User: The target is a putative pre-16S rRNA nuclease from Alphaproteobacteria.

Target sequence: MPICKPNELINLISSSQRLLGLDLGSKTIGISLSDSQHVVASPITTIKRSKFRSDANIIIQLILENDIGGLVIGLPKNMDGTEGPRCQSTRQFAKSFLEIHELPITFWDERLTTAEVERILIQEADMSRKRRGKIIDKMAAGVILQSFLNYHKSYSIL

Starting nanobody, numbered sequentially along the chain: QVQLVESGGGVVQPGRSLRLSCAASGSVSSIKIMGWYRQAPGKQRELVASIGKTGRITNYADSVKGRFTISRDNSKNTMYLQMNSLKPEDTAVYYCYARRSTGYRVSLDPKDDYWGQGTQVTVSS

A model of the two together, with the target as the first chain:
Amino acid sequence: MPICKPNELINLISSSQRLLGLDLGSKTIGISLSDSQHVVASPITTIKRSKFRSDANIIIQLILENDIGGLVIGLPKNMDGTEGPRCQSTRQFAKSFLEIHELPITFWDERLTTAEVERILIQEADMSRKRRGKIIDKMAAGVILQSFLNYHKSYSIL
Amino acid sequence: QVQLVESGGGVVQPGRSLRLSCAASGSVSSIKIMGWYRQAPGKQRELVASIGKTGRITNYADSVKGRFTISRDNSKNTMYLQMNSLKPEDTAVYYCYARRSTGYRVSLDPKDDYWGQGTQVTVSS
Repeated sequence: MPICKPNELINLISSSQRLLGLDLGSKTIGISLSDSQHVVASPITTIKRSKFRSDANIIIQLILENDIGGLVIGLPKNMDGTEGPRCQSTRQFAKSFLEIHELPITFWDERLTTAEVERILIQEADMSRKRRGKIIDKMAAGVILQSFLNYHKSYSIL
Repeated sequence: QVQLVESGGGVVQPGRSLRLSCAASGSVSSIKIMGWYRQAPGKQRELVASIGKTGRITNYADSVKGRFTISRDNSKNTMYLQMNSLKPEDTAVYYCYARRSTGYRVSLDPKDDYWGQGTQVTVSS
């Protein structure tokens, strides 16, 4: 089961299987989990990054424990839509993971997620730019998966 | 407590098949993951295959992919390892293991695992 488009992911898994959302940071991997109805995403844990094989084994344990049918991985595109080193690293992570454990993976464009969260924070509080950046990073794992689920729900009305 | 009893080991020629079974008893409702490790003489114990509670999701070591199939029958609380196309390098003691849910904290602490006593598989011409 290779990397797929966002509108293909849920059709590739069993109806009762859940999804994991991954936010690949430099020092951590944020992890979120969908419900079995693919409506609500919840942040569940954060992995402190170490060697790839060790990080992958932790994710595989979560996959086995929670009957995970697929991964939604945040893709941190530049605001102009181009891909930088973080996107290349993200794509390499997915390729390396699939060599160890095969399941459907889709990428989710983080630009929409980041912009939405930042707009809310500007409206809600007089916060410094640095403080807003930290809050956005902490919200990313849950928001990535929830944004994907919202997209899928709109797309699947057909 | 959970008790695990392996069966099905033996001596076979290269290219042949064996089927290992692991019956679980006791407080089995807490078990989320079951699987097999193996240990060859002078080597570290290595994961062979694991399977989630529903039987739907499996994970295999590269050395056994395409040759071994793990399965699980929850009505009998028994897990199986079908080993096809056996090679001399598959010779090892095979251990059944079971892991209970520890929430979302990821721990590889053996205290959370249950282990069988092992069954010998020997592949020789």

Reply: All structures and effects on binding here are computed predictions, not measurements.

User: What do the binder edits S50D and Y104K do?

Reply: They are predicted to impair binding severely, and no reliable complex emerges. At the start, binder Y104 in CDR3 rests against target L33 and I44, while S50 in CDR2 grazes target L64. Both edits put charge beside hydrophobic side chains, which probably explains the loss. The starting sequence remains the working design.

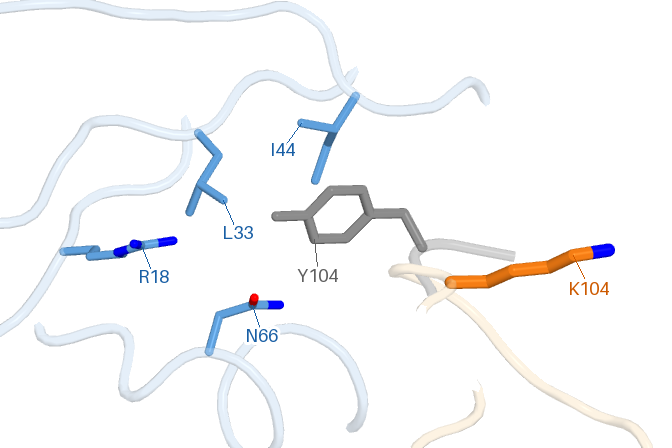
Y104K is overlaid on the earlier pose, with the old side chain gray, the new one orange, and target R18, L33, I44 and N66 blue. In every panel, a dashed line is a polar contact in that particular model; the text counts only contacts that most of the models share.

User: What about R100P with T102S?

Reply: This design comes out far ahead in the prediction. Binder T102 only brushes target E65, whereas S102 hydrogen-bonds to it through both backbone and side chain. Binder R100 has no consistent partner, and P100 just reaches E65. Further along CDR3, L108 gains contact with target N57 and I58. Proline may steady the loop in a useful shape, though neither edit can be credited alone. Both enter the working design.

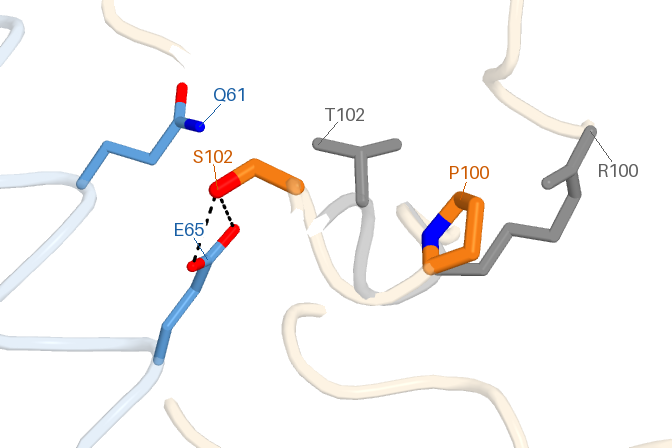
T102S and R100P are shown with target Q61 and E65.

User: And adding S101D and D113A?

Reply: The pair is expected to help, and both edits are carried forward. Their own contacts don't explain why: binder D101 replaces a light touch on target E65 with a nearby like charge, normally unfavorable, and position 113 has no stable contact before or after. The loop may settle differently, since binder V106 now also meets target Q61 and L62. Meanwhile, binder K32, R56 and K65 lose contacts with target E65, Q17 and E99, respectively.

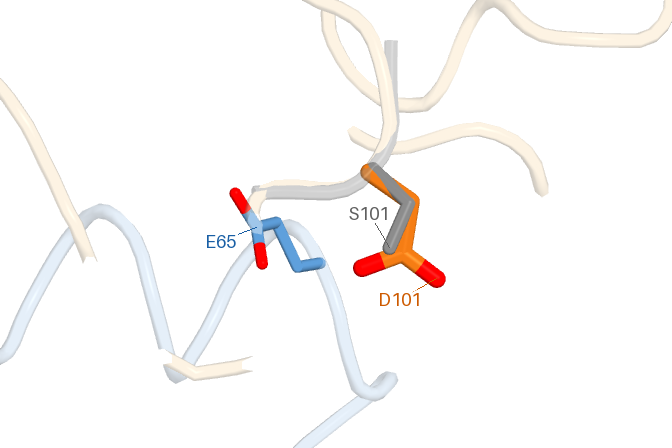
S101D is shown beside target E65.

User: How do Y104G and V106I fare?

Reply: They fall far behind the working design in the prediction. Binder Y104 lies against target L33 and I44 and has a backbone hydrogen bond to T45; glycine keeps only a faint touch on T45. Binder I106 still meets target I58 and L62, trading Q61 for T45. Losing the aromatic ring seems the likelier cause, though it isn't isolated.

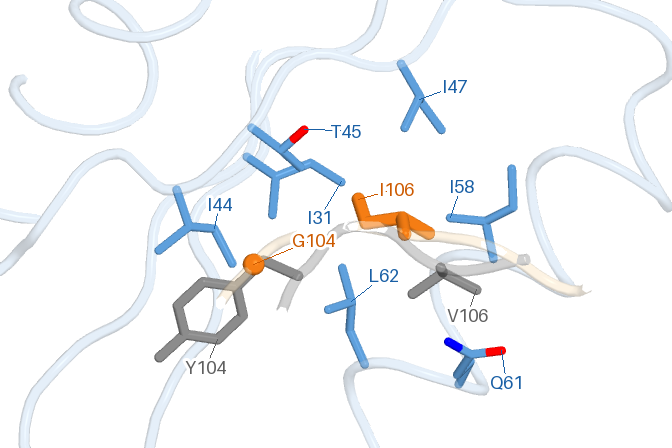
V106I and Y104G appear with target residues including I44, T45, I58, Q61 and L62.

User: What happens with R56N and L108T?

Reply: These edits are expected to hurt. In CDR2, R56 forms a salt bridge with target D67 and a hydrogen bond with S16, and the shorter, neutral asparagine keeps neither. Binder L108 covers target N57, I58 and Q61, while threonine only skims Q61. A new backbone hydrogen bond from binder S107 to Q61 apparently cannot compensate.

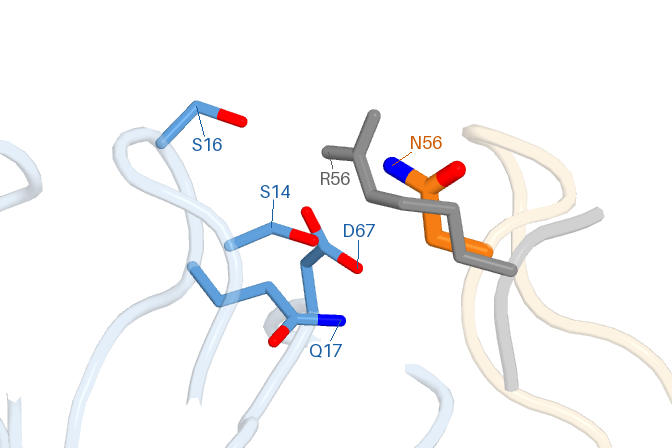
R56N is drawn with target S14, S16, Q17 and D67.

User: How about Y97T and S102D?

Reply: The prediction puts this design far behind, without a dependable placement on the target. Aspartate at binder position 102 would replace a hydrogen-bond donor to target E65 with a negative charge, plausibly repelling it. Binder Y97 has no lasting target contact, but its ring may support the base of CDR3.

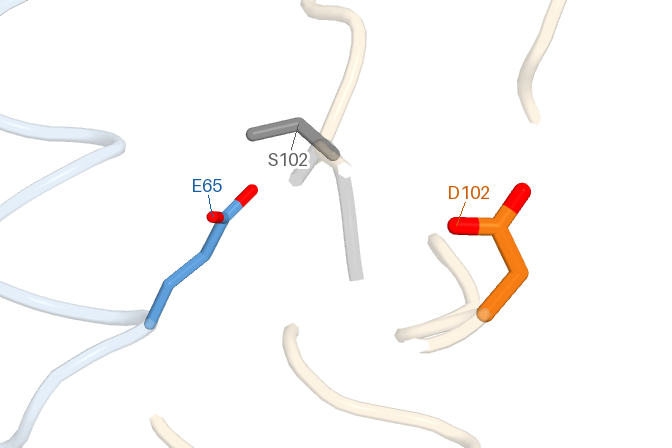
S102D is overlaid on the earlier pose beside target E65.

User: What do G52F and Y104M give?

Reply: Binding is predicted to be greatly impaired, and the new contacts are too uncertain to describe. Binder G52 in CDR2 sits just within reach of target L64, where phenylalanine may not fit. Methionine keeps position 104 hydrophobic, but lacks the flat ring that tyrosine lays against target L33 and I44.

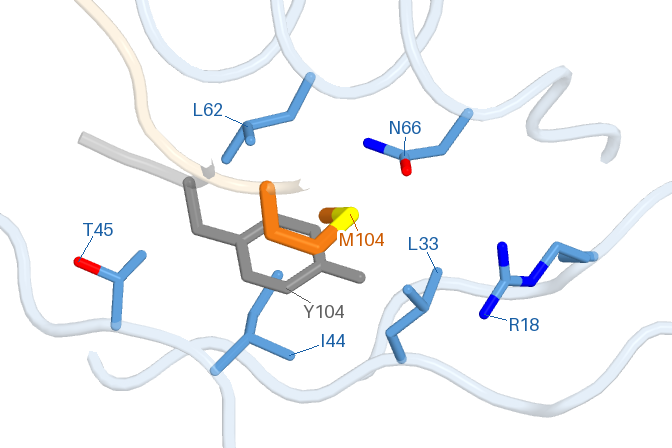
Y104M is placed on the earlier pose among target residues including L33, I44 and T45.

User: And I51M with G52S?

Reply: They are expected to hurt a great deal, leaving no trustworthy model of the complex. Binder I51 and G52 only graze target L64, so direct contacts explain little. CDR2 may depend on glycine's backbone freedom or on the way isoleucine supports the loop.

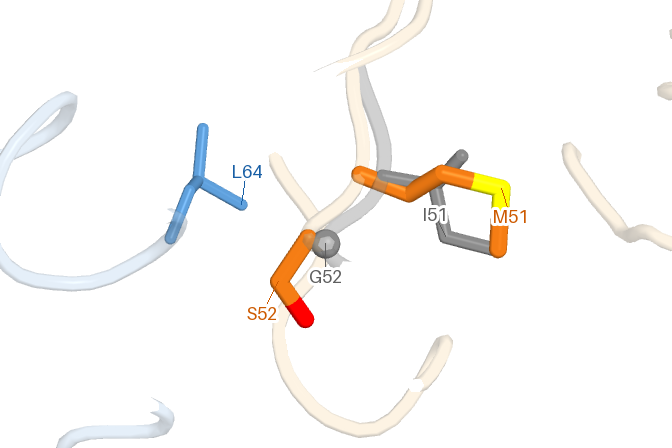
G52S and I51M are superimposed on the earlier pose near target L64.

User: What is the effect of R99Q and P100D?

Reply: This pair comes out far behind in the prediction, with no clear binding arrangement. In the working design, binder R99 and P100 lightly touch target Q61 and E65, respectively. Removing a positive charge and adding a negative one beside binder D101 could repel E65, and losing proline could loosen CDR3.

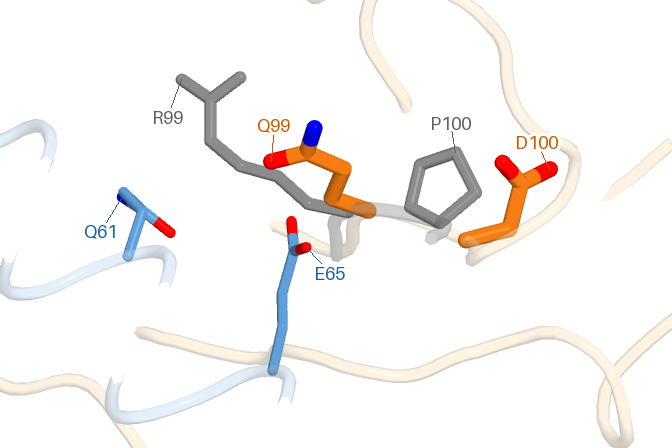
R99Q and P100D are overlaid on the earlier pose with target Q61 and E65.

User: What about R56H and Y104D?

Reply: They are predicted to impair binding heavily, and the nanobody cannot be placed reliably. Histidine, being mostly neutral, is probably a poor substitute in binder R56's salt bridge with target D67. Aspartate at 104 would also bring charge to the hydrophobic patch at target L33 and I44.

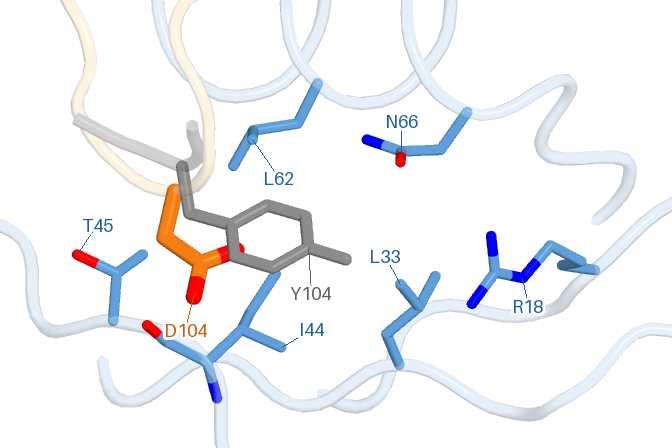
Y104D is set on the earlier pose near target R18, L33, I44 and T45.

User: How do I57V and L108I compare?

Reply: Predicted binding is about unchanged, so the working design stays as it is. In CDR2, V57 retains isoleucine's contacts with target I63, L64 and D67 but loses I68. Binder I108 keeps only a slight touch on target Q61, while binder R56 gains contact with target Q17. These hydrophobic swaps seem tolerated despite the reduced packing.

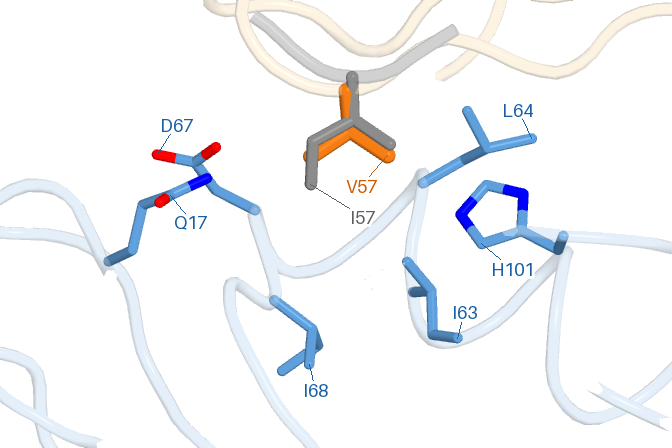
I57V is shown with target residues including Q17, I63, L64, D67 and I68.

User: And N59V with Y104L?

Reply: The design lands far behind in the prediction and yields no credible complex. Binder N59 in CDR2 rests on target I60 and hydrogen-bonds to target H101, a bond valine's side chain cannot make. Leucine at 104, like methionine, may be unable to reproduce tyrosine's fit against target L33 and I44.

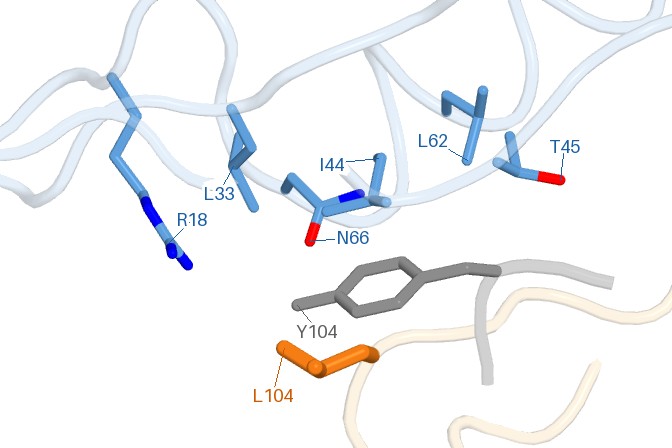
Y104L is overlaid on the earlier pose near target L33, I44, T45 and L62.

User: What comes of T54Y and V106Y?

Reply: Together they are expected to hurt badly, with the binding geometry left unresolved. Binder T54 in CDR2 hydrogen-bonds to target D67, and V106 nestles against target I58, Q61 and L62 on a helix. Tyrosine is much larger than either residue and could crowd either site.

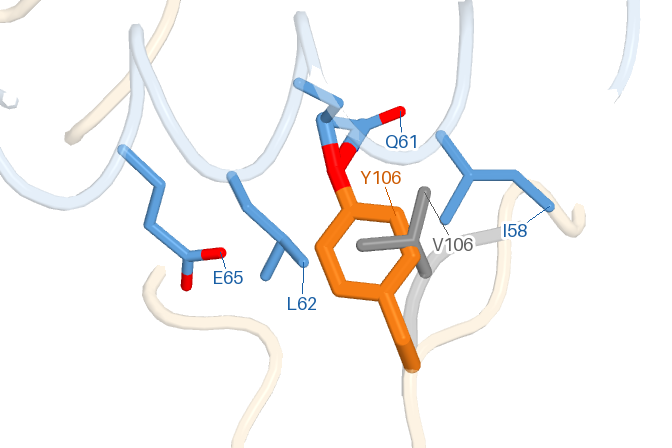
V106Y is drawn with target I58, Q61, L62 and E65.

User: How about I57F and L108V?

Reply: These edits are predicted to impair binding sharply, and no convincing pose results. Binder I57 fits among target I63, L64, D67 and I68, where a rigid phenyl ring may be too bulky. Valine at 108 would also shorten the binder's reach toward target N57, I58 and Q61.

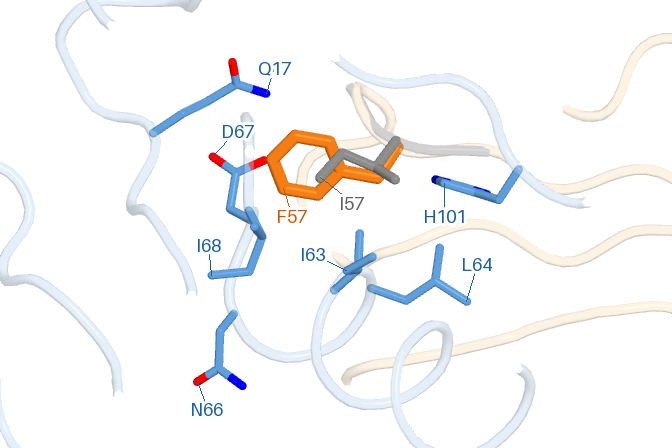
I57F is superimposed on the earlier pose among target I63, L64, D67 and I68.

User: What do T54I and R99S do?

Reply: In the prediction they come out far behind, and their contacts cannot be read with confidence. Isoleucine keeps binder T54's branching but lacks its hydroxyl, the likely hydrogen-bond donor to target D67. Binder R99 only brushes target Q61, though its charge may help near this acidic surface.

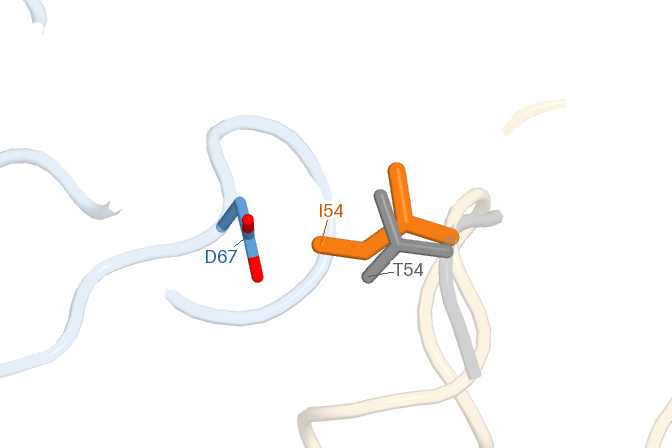
T54I is placed on the earlier pose beside target D67.

User: And K53F with I57L?

Reply: This combination is expected to hurt. In CDR2, K53 only skims target L64, while F53 lies against target E65 and D67. However, L57 loses isoleucine's packing with target L64, binder N59 loses its bond to target H101, and binder L108 leaves target N57 and Q61. Those losses appear to outweigh the gains, which include new contacts from binder K32 and R56.

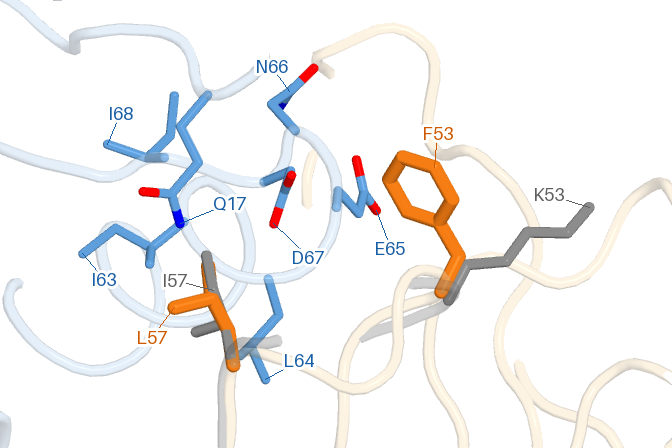
I57L and K53F appear with target residues including I63, L64, E65, D67 and I68.

User: What about G52S and T58E?

Reply: The pair is predicted to impair binding severely, with no reliable placement. Binder G52 and T58 lightly touch target L64, and T58 also grazes target H101. Every design replacing G52 fares very poorly, which suggests that CDR2 needs glycine there, although a new charge near L64 could contribute too.

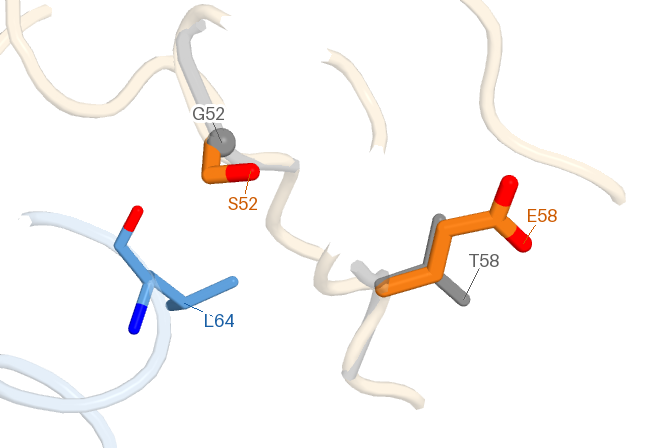
G52S and T58E are overlaid on the earlier pose near target L64.

User: Which design is best overall?

Reply: It is the working design carrying R100P, S101D, T102S and D113A. It comes out far ahead of the start in the prediction, and its modelled interface is moderately confident.

Final sequence: QVQLVESGGGVVQPGRSLRLSCAASGSVSSIKIMGWYRQAPGKQRELVASIGKTGRITNYADSVKGRFTISRDNSKNTMYLQMNSLKPEDTAVYYCYARPDSGYRVSLDPKDAYWGQGTQVTVSS

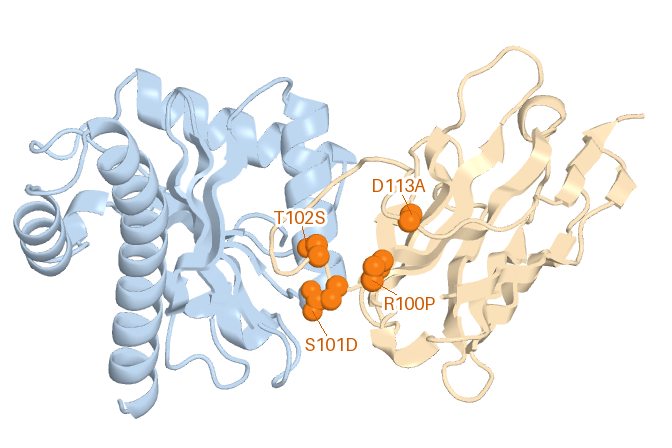
The whole complex shows the target in pale blue and the binder in pale orange, with side chains that differ from the start as orange spheres.

User: What does this target want from a binder?

Reply: The predictions favor compact hydrophobic side chains along the target helix from N57 to E65, supplied by binder I33, I57, V106 and L108, with I57V and L108I tolerated together. They also favor tyrosine at binder position 104, against target strand residues L33 and I44; every design replacing it falls far behind.

The target's acidic residues appear to suit hydrogen-bond donors and positive charge: binder S102 for E65, and binder T54 and R56 for D67. Binder N59 adds a hydrogen bond to target H101, while G52 and P100 may preserve the binder's loop shapes.

Because the edits come in pairs, these preferences are inferences. The predictions argue against bulky rings at binder positions 52, 54, 57 and 106, against removing the polar partners of target D67, and against acidic side chains at binder positions 50, 58, 100, 102 and 104, even though aspartate is accommodated at 101.